# Substitutions in an antibody Fv against a Nocardia DUF2945 protein

The target was a DUF2945 domain-containing protein from Nocardia, possibly just one domain of it.

Target sequence: MFDKLAVGDSVAWWADSHGRGVEAHDPKAVLRSGRVVSVHHHPTEPNRVVACLVECRAPAAGVYIATIRPDQGHQPTVLTRADDH

Starting Fv: VH: QVQLVQSGAEVKKPGASVKVSCKASGYTDDIYTISWVRQAPGQGIEWMGWIIFDIGRTNYAQKVQGRVTMTTDRSTSTAYMDLRSLRSDDTAVYYCARAPLTGGDYVPYRGDMEVWGQGTTVTVSS VL: DVVMTQSPLSLPVTLGQPASISCRSSQSLLDSNGDTYLNWFQQRPGQSPRRLIYKLSNRDSGVPDRFSGSGSGTDFTLKISRVEAEDVGFYYCMQNLQPPFTFGGGTKVEIK

A model of the two together, with the target as the first chain:
Amino acid sequence: MFDKLAVGDSVAWWADSHGRGVEAHDPKAVLRSGRVVSVHHHPTEPNRVVACLVECRAPAAGVYIATIRPDQGHQPTVLTRADDH
Amino acid sequence: QVQLVQSGAEVKKPGASVKVSCKASGYTDDIYTISWVRQAPGQGIEWMGWIIFDIGRTNYAQKVQGRVTMTTDRSTSTAYMDLRSLRSDDTAVYYCARAPLTGGDYVPYRGDMEVWGQGTTVTVSS
Amino acid sequence: DVVMTQSPLSLPVTLGQPASISCRSSQSLLDSNGDTYLNWFQQRPGQSPRRLIYKLSNRDSGVPDRFSGSGSGTDFTLKISRVEAEDVGFYYCMQNLQPPFTFGGGTKVEIK
């Protein structure tokens, strides 16, 4: 899933209050979403994504940046592809 | 081990500008912030702002807003702080500090200042 | 802005004795995620600051276990259980809950 993410994709994932990725049915799960603004690859495995920066909006806080990572348990779902617009 | 190496000391006149560089040595994955702080002679430490290295998003302290520009150059792993319209009370040692972006937060990023540069002395005198 | 107030300003200590530095914030540094965004830095003479403690009580890598941080939402303490000669210098608390990030005024630790 991470390896197919691209800048401009809209994504969603479930996280706890400390930002760790959790399953959707976890009692601590809160849904996060945003648009991918950068994708970072493993230095020796160029197709392996190790992190993405995601621009998010919150009603009170406004615009902010979140980091999603496989090693933090994030499991993003693509809502809209950048090239589908 | 990551080290931050800053540019050398600068002497400036009031009204001039200064641009301090902060180069990371060693491998990094560009997923971090650089904070800039300053320490006037015999004084405490004042935070000036941060920049998210990869995407160039900034947050400036209100006291220096309008006079400061922070930028990055990914090809050289270097961050820059440009302070304009210098006055004598800008005389200080300027430090860069970095912290990794750990992930998952939907609140504004919080820089921890984990690794510090050696400092750059800027003297503003007529 | 969150105001950080340190005491004492100067702390003469005897080698091998405990030392304690206080820091107060003008508002709670406890976030809704359960973390407290209070940090401690050491600045030895002629050097750049070095982080000792982050998120209230977590020691940074390589920081001796004689350093400990504790506190509540607005009152914080850095303790040195047994002062060594290398501990001379300035100590600063800092909040990073919200910009602008703000530092305490500093505490000078010196050997009697």

The site was a face of strands and adjoining loops. Target V37, L53 and I65 formed a hydrophobic patch, with H18, R32, H40, E55, Y64 and T67 offering polar and aromatic partners. All structures and binding outcomes here were computed, not measured. Binder residues are marked HC (heavy chain) or LC (light chain) and numbered sequentially along each chain. The starting Fv was the first working design.

## HC D29G + L101H + D105Y

HC D29 made a backbone hydrogen bond to target H40, while HC L101 grazed target L53 and HC D105 grazed target Y64. With these substitutions, the binder ended up with far weaker predicted binding. It could not be placed reliably on the target, so no contact explained the loss.

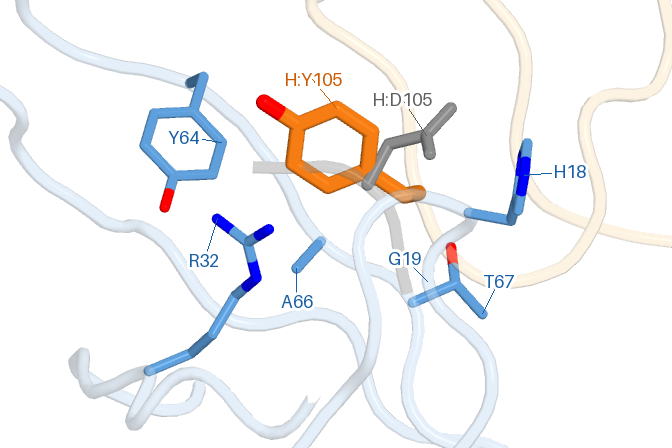
HC D105Y near target R32, Y64 and T67, with the old side chain gray, the new one orange and target residues blue. The close-ups each come from a single predicted structure, whose polar contacts are dashed; a bond that most other predictions lack is treated as absent in the text.

## HC D54F + G103H + G104Y

HC D54 hydrogen-bonded to target S38 and H40, HC G103 brushed target H18 and G19, and HC G104 bonded backbone to backbone with target T67. Swapped into the working design, the substitutions severely impaired modelled binding. The pose became uncertain. Two rings replacing glycines may have crowded CDR-H3, and phenylalanine could not supply the aspartate's hydrogen bonds.

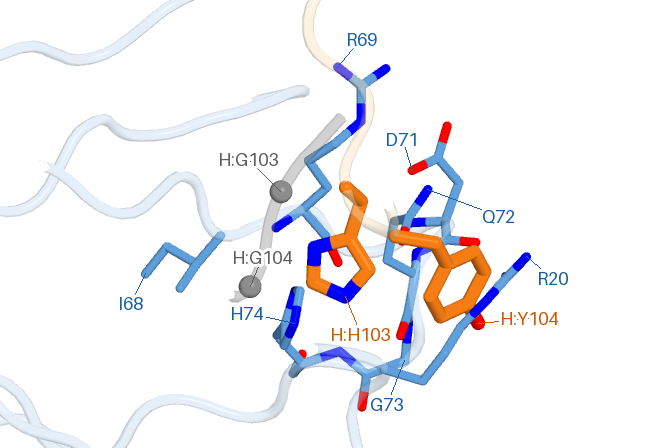
HC G103H + G104Y, laid onto the earlier pose, near target R20, R69, Q72 and H74.

## HC I31L + R57G + LC D35I

HC I31 rested against target H40, HC R57 formed a salt bridge with target E55, and LC D35 lay at the edge of target H18. For the complex, this mutant was predicted to be strongly affinity-reducing. No dependable pose emerged. Removing the salt bridge was a plausible cause, though it was never tested alone.

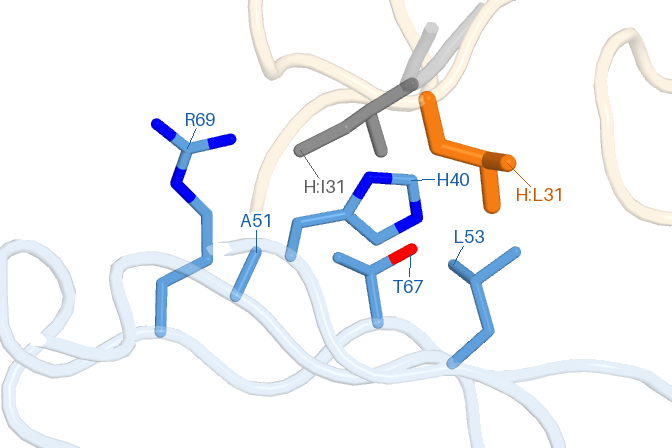
HC I31L, laid onto the earlier pose, near target H40, A51 and L53.

## HC I55V + Y106I + V107L

HC I55 covered target V37, L53 and I65, HC Y106 lay against target R32 and Y64, and HC V107 skimmed target I65. This mutant ended up binding worse in the prediction. Its placement was unresolved, but a shorter side chain over the hydrophobic patch and the loss of an aromatic ring could both have reduced packing.

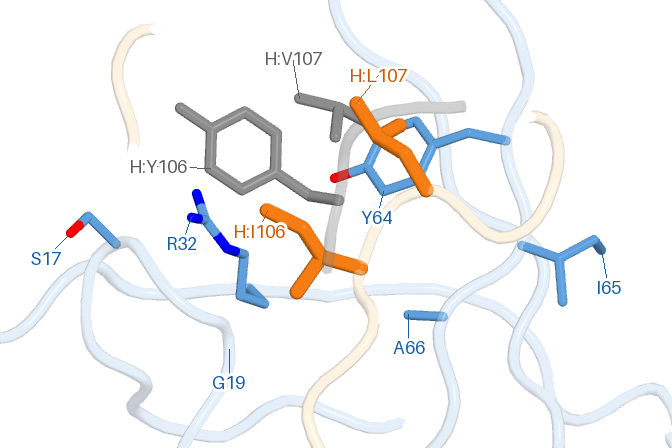
HC Y106I + V107L near target R32, Y64 and I65.

## HC D30G + G104D + LC D35N

HC D30 and LC D35 lightly touched target H40 and H18, respectively, and HC G104 held its backbone bond to target T67. In the working design, these substitutions sharply impaired predicted binding. With no trustworthy pose, the cause remained open, although HC 104 had again been given a side chain.

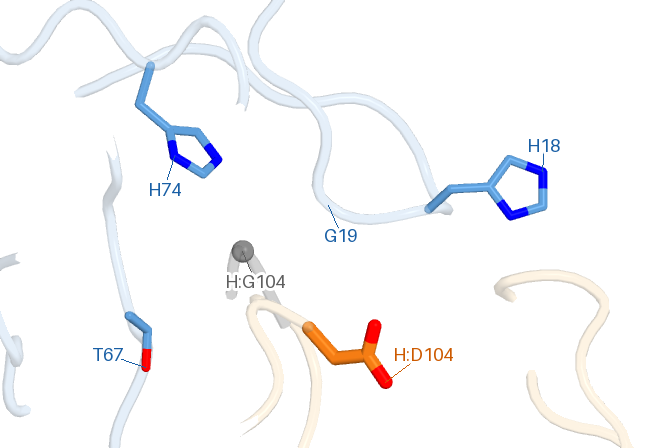
HC G104D near target H18, G19, T67 and H74.

## HC D29G + I31P + LC N33D

HC D29 and I31 both contacted target H40. LC N33 leaned on target S17 and H18, with a backbone hydrogen bond to H18. The mutant was predicted to be strongly affinity-enhancing and became the working design.

HC P31 nestled against target H40, A51 and L53, while HC G29 and LC D33 made only light contact. HC D30 gained a salt bridge to target R69, and HC Y106 reached target G19. The hydrogen bonds from HC D54 to target S38 and from HC G104 to target T67 disappeared. Glycine's backbone freedom and proline's compact ring may have reshaped CDR-H1 to fit better, but no substitution was isolated, and HC D29G had also appeared in a much poorer mutant.

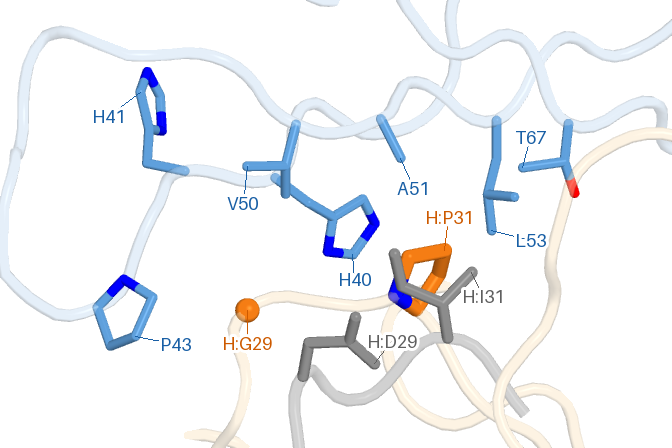
HC I31P + D29G near target H40, P43, A51 and L53.

## HC G29Y + G103F + Y109H

HC G29 grazed target P43 and V50, HC G103 grazed target T67, R69 and Q72, and HC Y109 had no steady partner. The binder ended up with weaker predicted binding. HC Y29 now pressed on target P43 and V50, HC F103 met target G19 and Q72, and HC H109 stayed unengaged. HC G104 regained its bond to target T67, while HC Y106 left target G19. These contacts did not explain the decline; the loops may have needed glycine's flexibility more than extra packing.

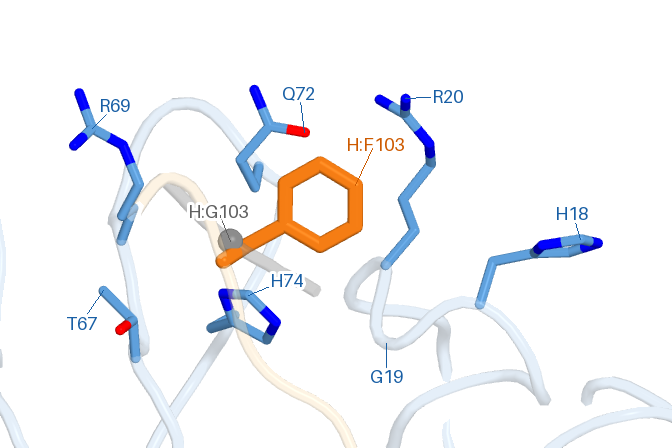
HC G103F near target G19, T67, R69 and Q72.

## HC F53H + T102R + V107D

HC F53 had no consistent contact, HC T102 brushed target T67 and R69, and HC V107 sat against target Y64. Swapped into the working design, the substitutions boosted predicted binding and were carried forward.

HC D107 hydrogen-bonded to target T67, whose hydroxyl suits a carboxylate partner. HC R102 stayed peripheral and HC H53 remained unengaged. HC L101 gained packing with target T67 and a backbone bond to target R69, and HC G104 recovered its bond to target T67, although HC Y106 left target G19 and R32. Firmer seating of CDR-H3 around that threonine was the likely benefit of the combination.

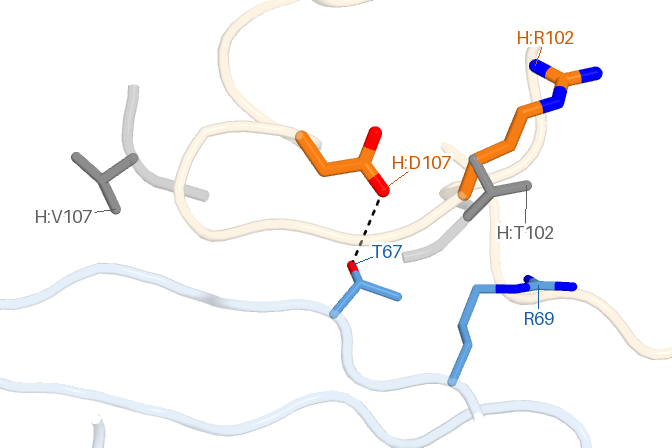
HC V107D + T102R near target T67 and R69, with the old binder laid onto the new pose.

## HC Y27K + P31S + LC D33Y

HC Y27 lay on target P43, HC P31 fitted against target H40, A51 and L53, and LC D33 now made a backbone bond to target H18. In the modelled complex, this mutant was strongly affinity-reducing. Its position was uncertain. Serine lacked proline's rigidity and nonpolar surface, but either accompanying substitution could have contributed.

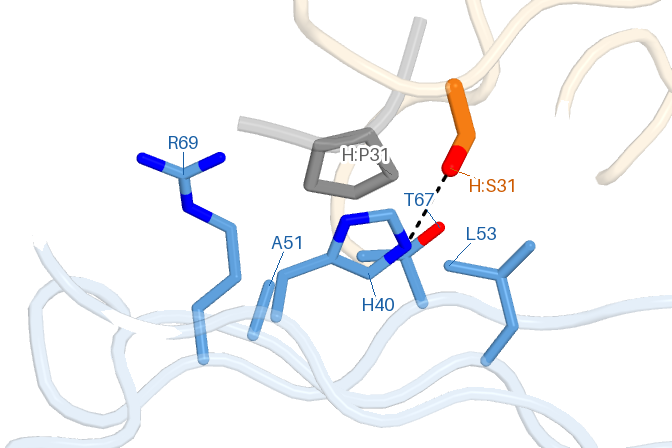
HC P31S near target H40, A51 and L53.

## HC P31I + L101Y + R102D

HC P31 and L101 both contacted target L53, with L101 also engaging target T67 and R69. HC R102 only skirted target R69 and Q72. The binder ended up binding far worse in the prediction, with no reliable pose. Restoring isoleucine may have undone the CDR-H1 fit, and tyrosine may have been too large for the leucine's place.

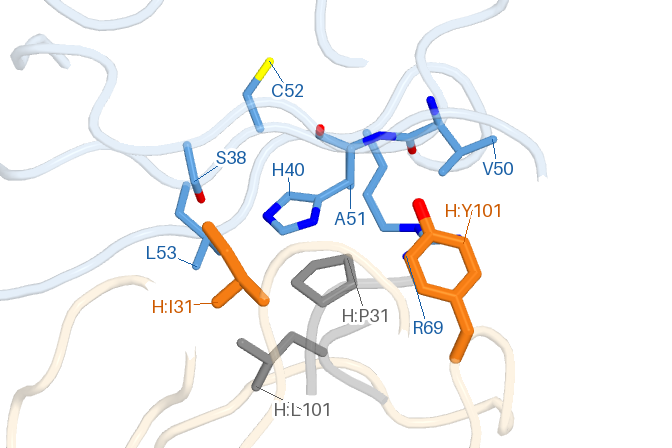
HC P31I + L101Y, laid onto the earlier pose, near target H40, L53 and R69.

## HC L101F + D107R + Y109F

HC L101 contacted target L53, T67 and R69, HC D107 hydrogen-bonded to target T67, and HC Y109 now lay against target Y64. Introduced into the working design, the substitutions impaired predicted binding.

HC F101 settled on target L53 and I65 without the backbone bond to target R69. HC R107 merely grazed target Y64, and HC F109 lost steady contact. HC D105 and P108 also lost packing. A new hydrogen bond and packing between HC Y106 and target R32 apparently could not offset the loosened CDR-H3.

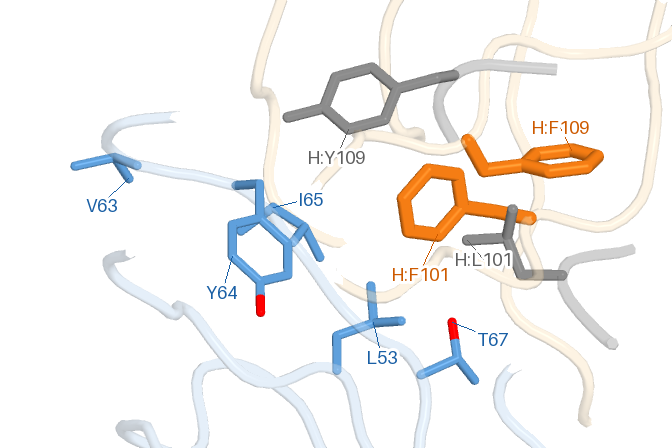
HC L101F + Y109F near target L53, Y64, I65 and T67.

## HC G29S + D105A + LC G34Y

HC G29 and LC G34 lightly touched target P43 and H18, respectively. HC D105 now lay against target R32 and Y64 and formed a salt bridge with R32. This mutant was computed to be strongly affinity-reducing. HC S29 met target H42 and P43, LC Y34 found no steady partner, and HC A105 kept only glancing contacts. Losing the charge pair was the most evident explanation, though two glycines were also replaced.

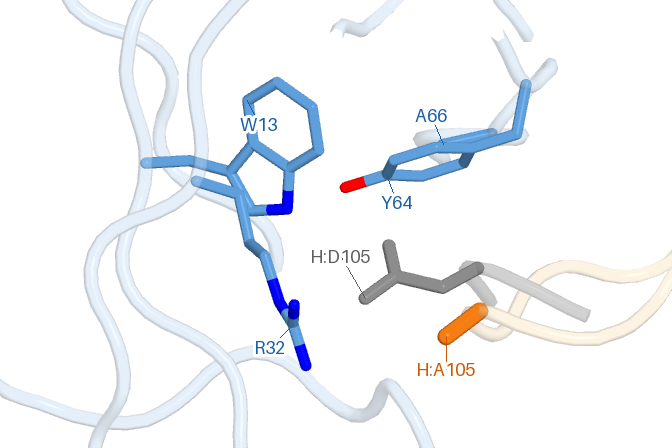
HC D105A near target W13, R32 and Y64.

## HC D30E + D54Q + G104L

HC D30 paired with target R69, HC D54 rested on target H40, and HC G104 bonded to the backbone of target T67. The binder ended up with lower predicted affinity.

HC E30 and Q54 preserved their predecessors' contacts, but HC L104 lost the backbone bond. HC D105 traded its packing on target R32 and Y64 for a backbone bond to target H18, and HC D107 lost its bond to target T67. This suggested that leucine had displaced the loop.

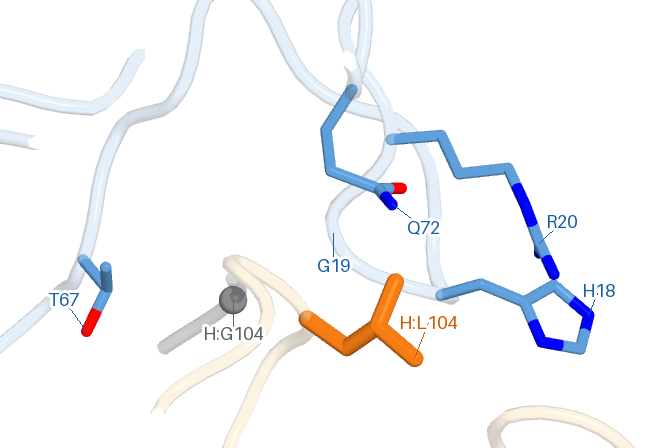
HC G104L near target H18, G19, T67 and Q72.

## HC Y27L + D112G + LC L56V

HC Y27 lay on target P43, while HC D112 and LC L56 had no steady partners. Swapped into the working design, these substitutions boosted modelled binding and were kept. HC L27 only brushed target P43, and the other two positions remained unengaged. The contacts did not explain the gain, which may have come indirectly from loop conformation.

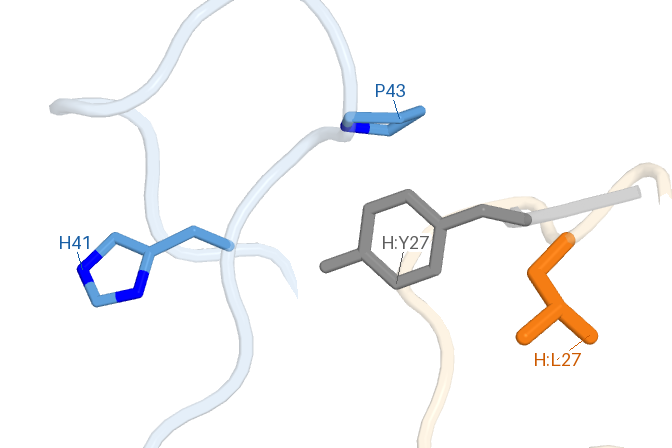
HC Y27L near target H41 and P43.

## HC T28I + G103E + LC D33G

HC T28 grazed target P43, HC G103 grazed target T67, R69 and Q72, and LC D33 made a backbone bond to target H18. For the complex, the mutant was predicted to be strongly affinity-reducing.

HC I28 stayed peripheral, HC L27 gained packing on target P43, and LC G33 kept the backbone bond. HC E103 made no steady contact, and HC D107 lost both its hydrogen bond and packing with target T67. A disturbed CDR-H3 was again a likely cause.

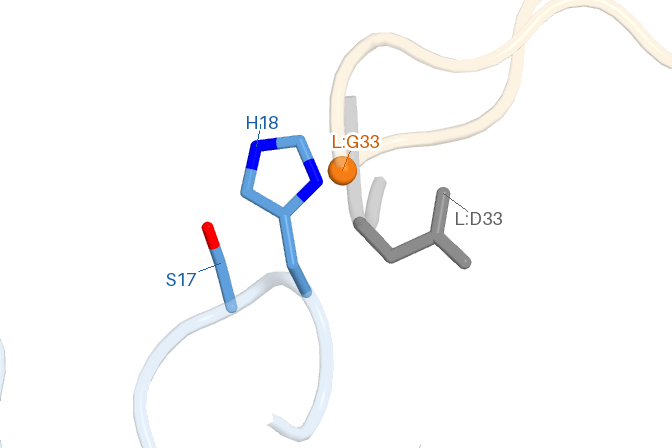
LC D33G near target S17 and H18.

## HC I52L + I55V + G104N

HC I52 contacted target I65, HC I55 covered the hydrophobic patch, and HC G104 bonded to target T67. The binder ended up with far weaker predicted binding.

HC L52 reached target L53 and I65, and HC R57 gained contact with I65, but the shorter HC V55 only skimmed the patch. HC N104 lost the backbone bond, while HC D105 and D107 lost packing on target R32 and T67, respectively. Poorer hydrophobic coverage and a shifted CDR-H3 probably both contributed.

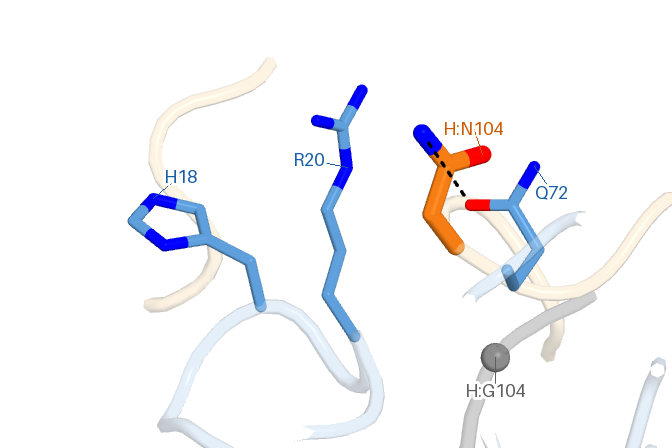
HC G104N near target H18, R20 and Q72, with the old binder laid onto the new pose.

## The resulting design

The best design carried HC Y27L + D29G + I31P + F53H + T102R + V107D + D112G and LC N33D + L56V. It was predicted to bind far better than the starting Fv, with a confidently modelled interface.

Final Fv: VH: QVQLVQSGAEVKKPGASVKVSCKASGLTGDPYTISWVRQAPGQGIEWMGWIIHDIGRTNYAQKVQGRVTMTTDRSTSTAYMDLRSLRSDDTAVYYCARAPLRGGDYDPYRGGMEVWGQGTTVTVSS VL: DVVMTQSPLSLPVTLGQPASISCRSSQSLLDSDGDTYLNWFQQRPGQSPRRLIYKVSNRDSGVPDRFSGSGSGTDFTLKISRVEAEDVGFYYCMQNLQPPFTFGGGTKVEIK

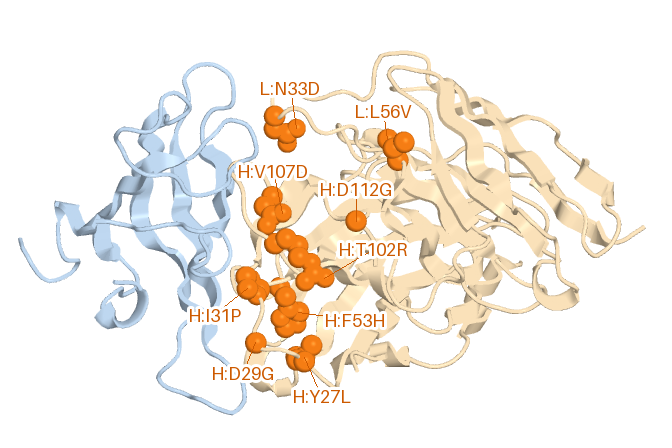
The whole final complex, with the target pale blue, the binder pale orange and side chains that differ from the start as orange spheres.

## What the target wanted

The predictions favored nonpolar side chains over the target strands: proline at HC 31 against target H40, A51 and L53, isoleucines at HC 52 and 55 on the hydrophobic patch, and leucine at HC 101 against target L53 and T67. HC Y106, P108 and Y109 together covered target Y64 and I65, with Y109 also bonding to the I65 backbone.

Around this core, they favored matched charges: acids at HC 30 and 105 for target R69 and R32, and arginine at HC 57 for target E55. HC D54 and D107 supplied hydrogen bonds to target H40 and T67, and LC D33 (through its backbone) and D35 bonded to target H18.

The predictions argued against replacing glycine at HC 103 or 104, replacing G29 or P31 once installed, shortening HC I55, putting a ring at HC 101, or removing a salt bridge. Because every mutant combined substitutions, these preferences remained inferences, best supported at HC 104, where tyrosine, aspartate, leucine and asparagine all accompanied weaker predicted binding.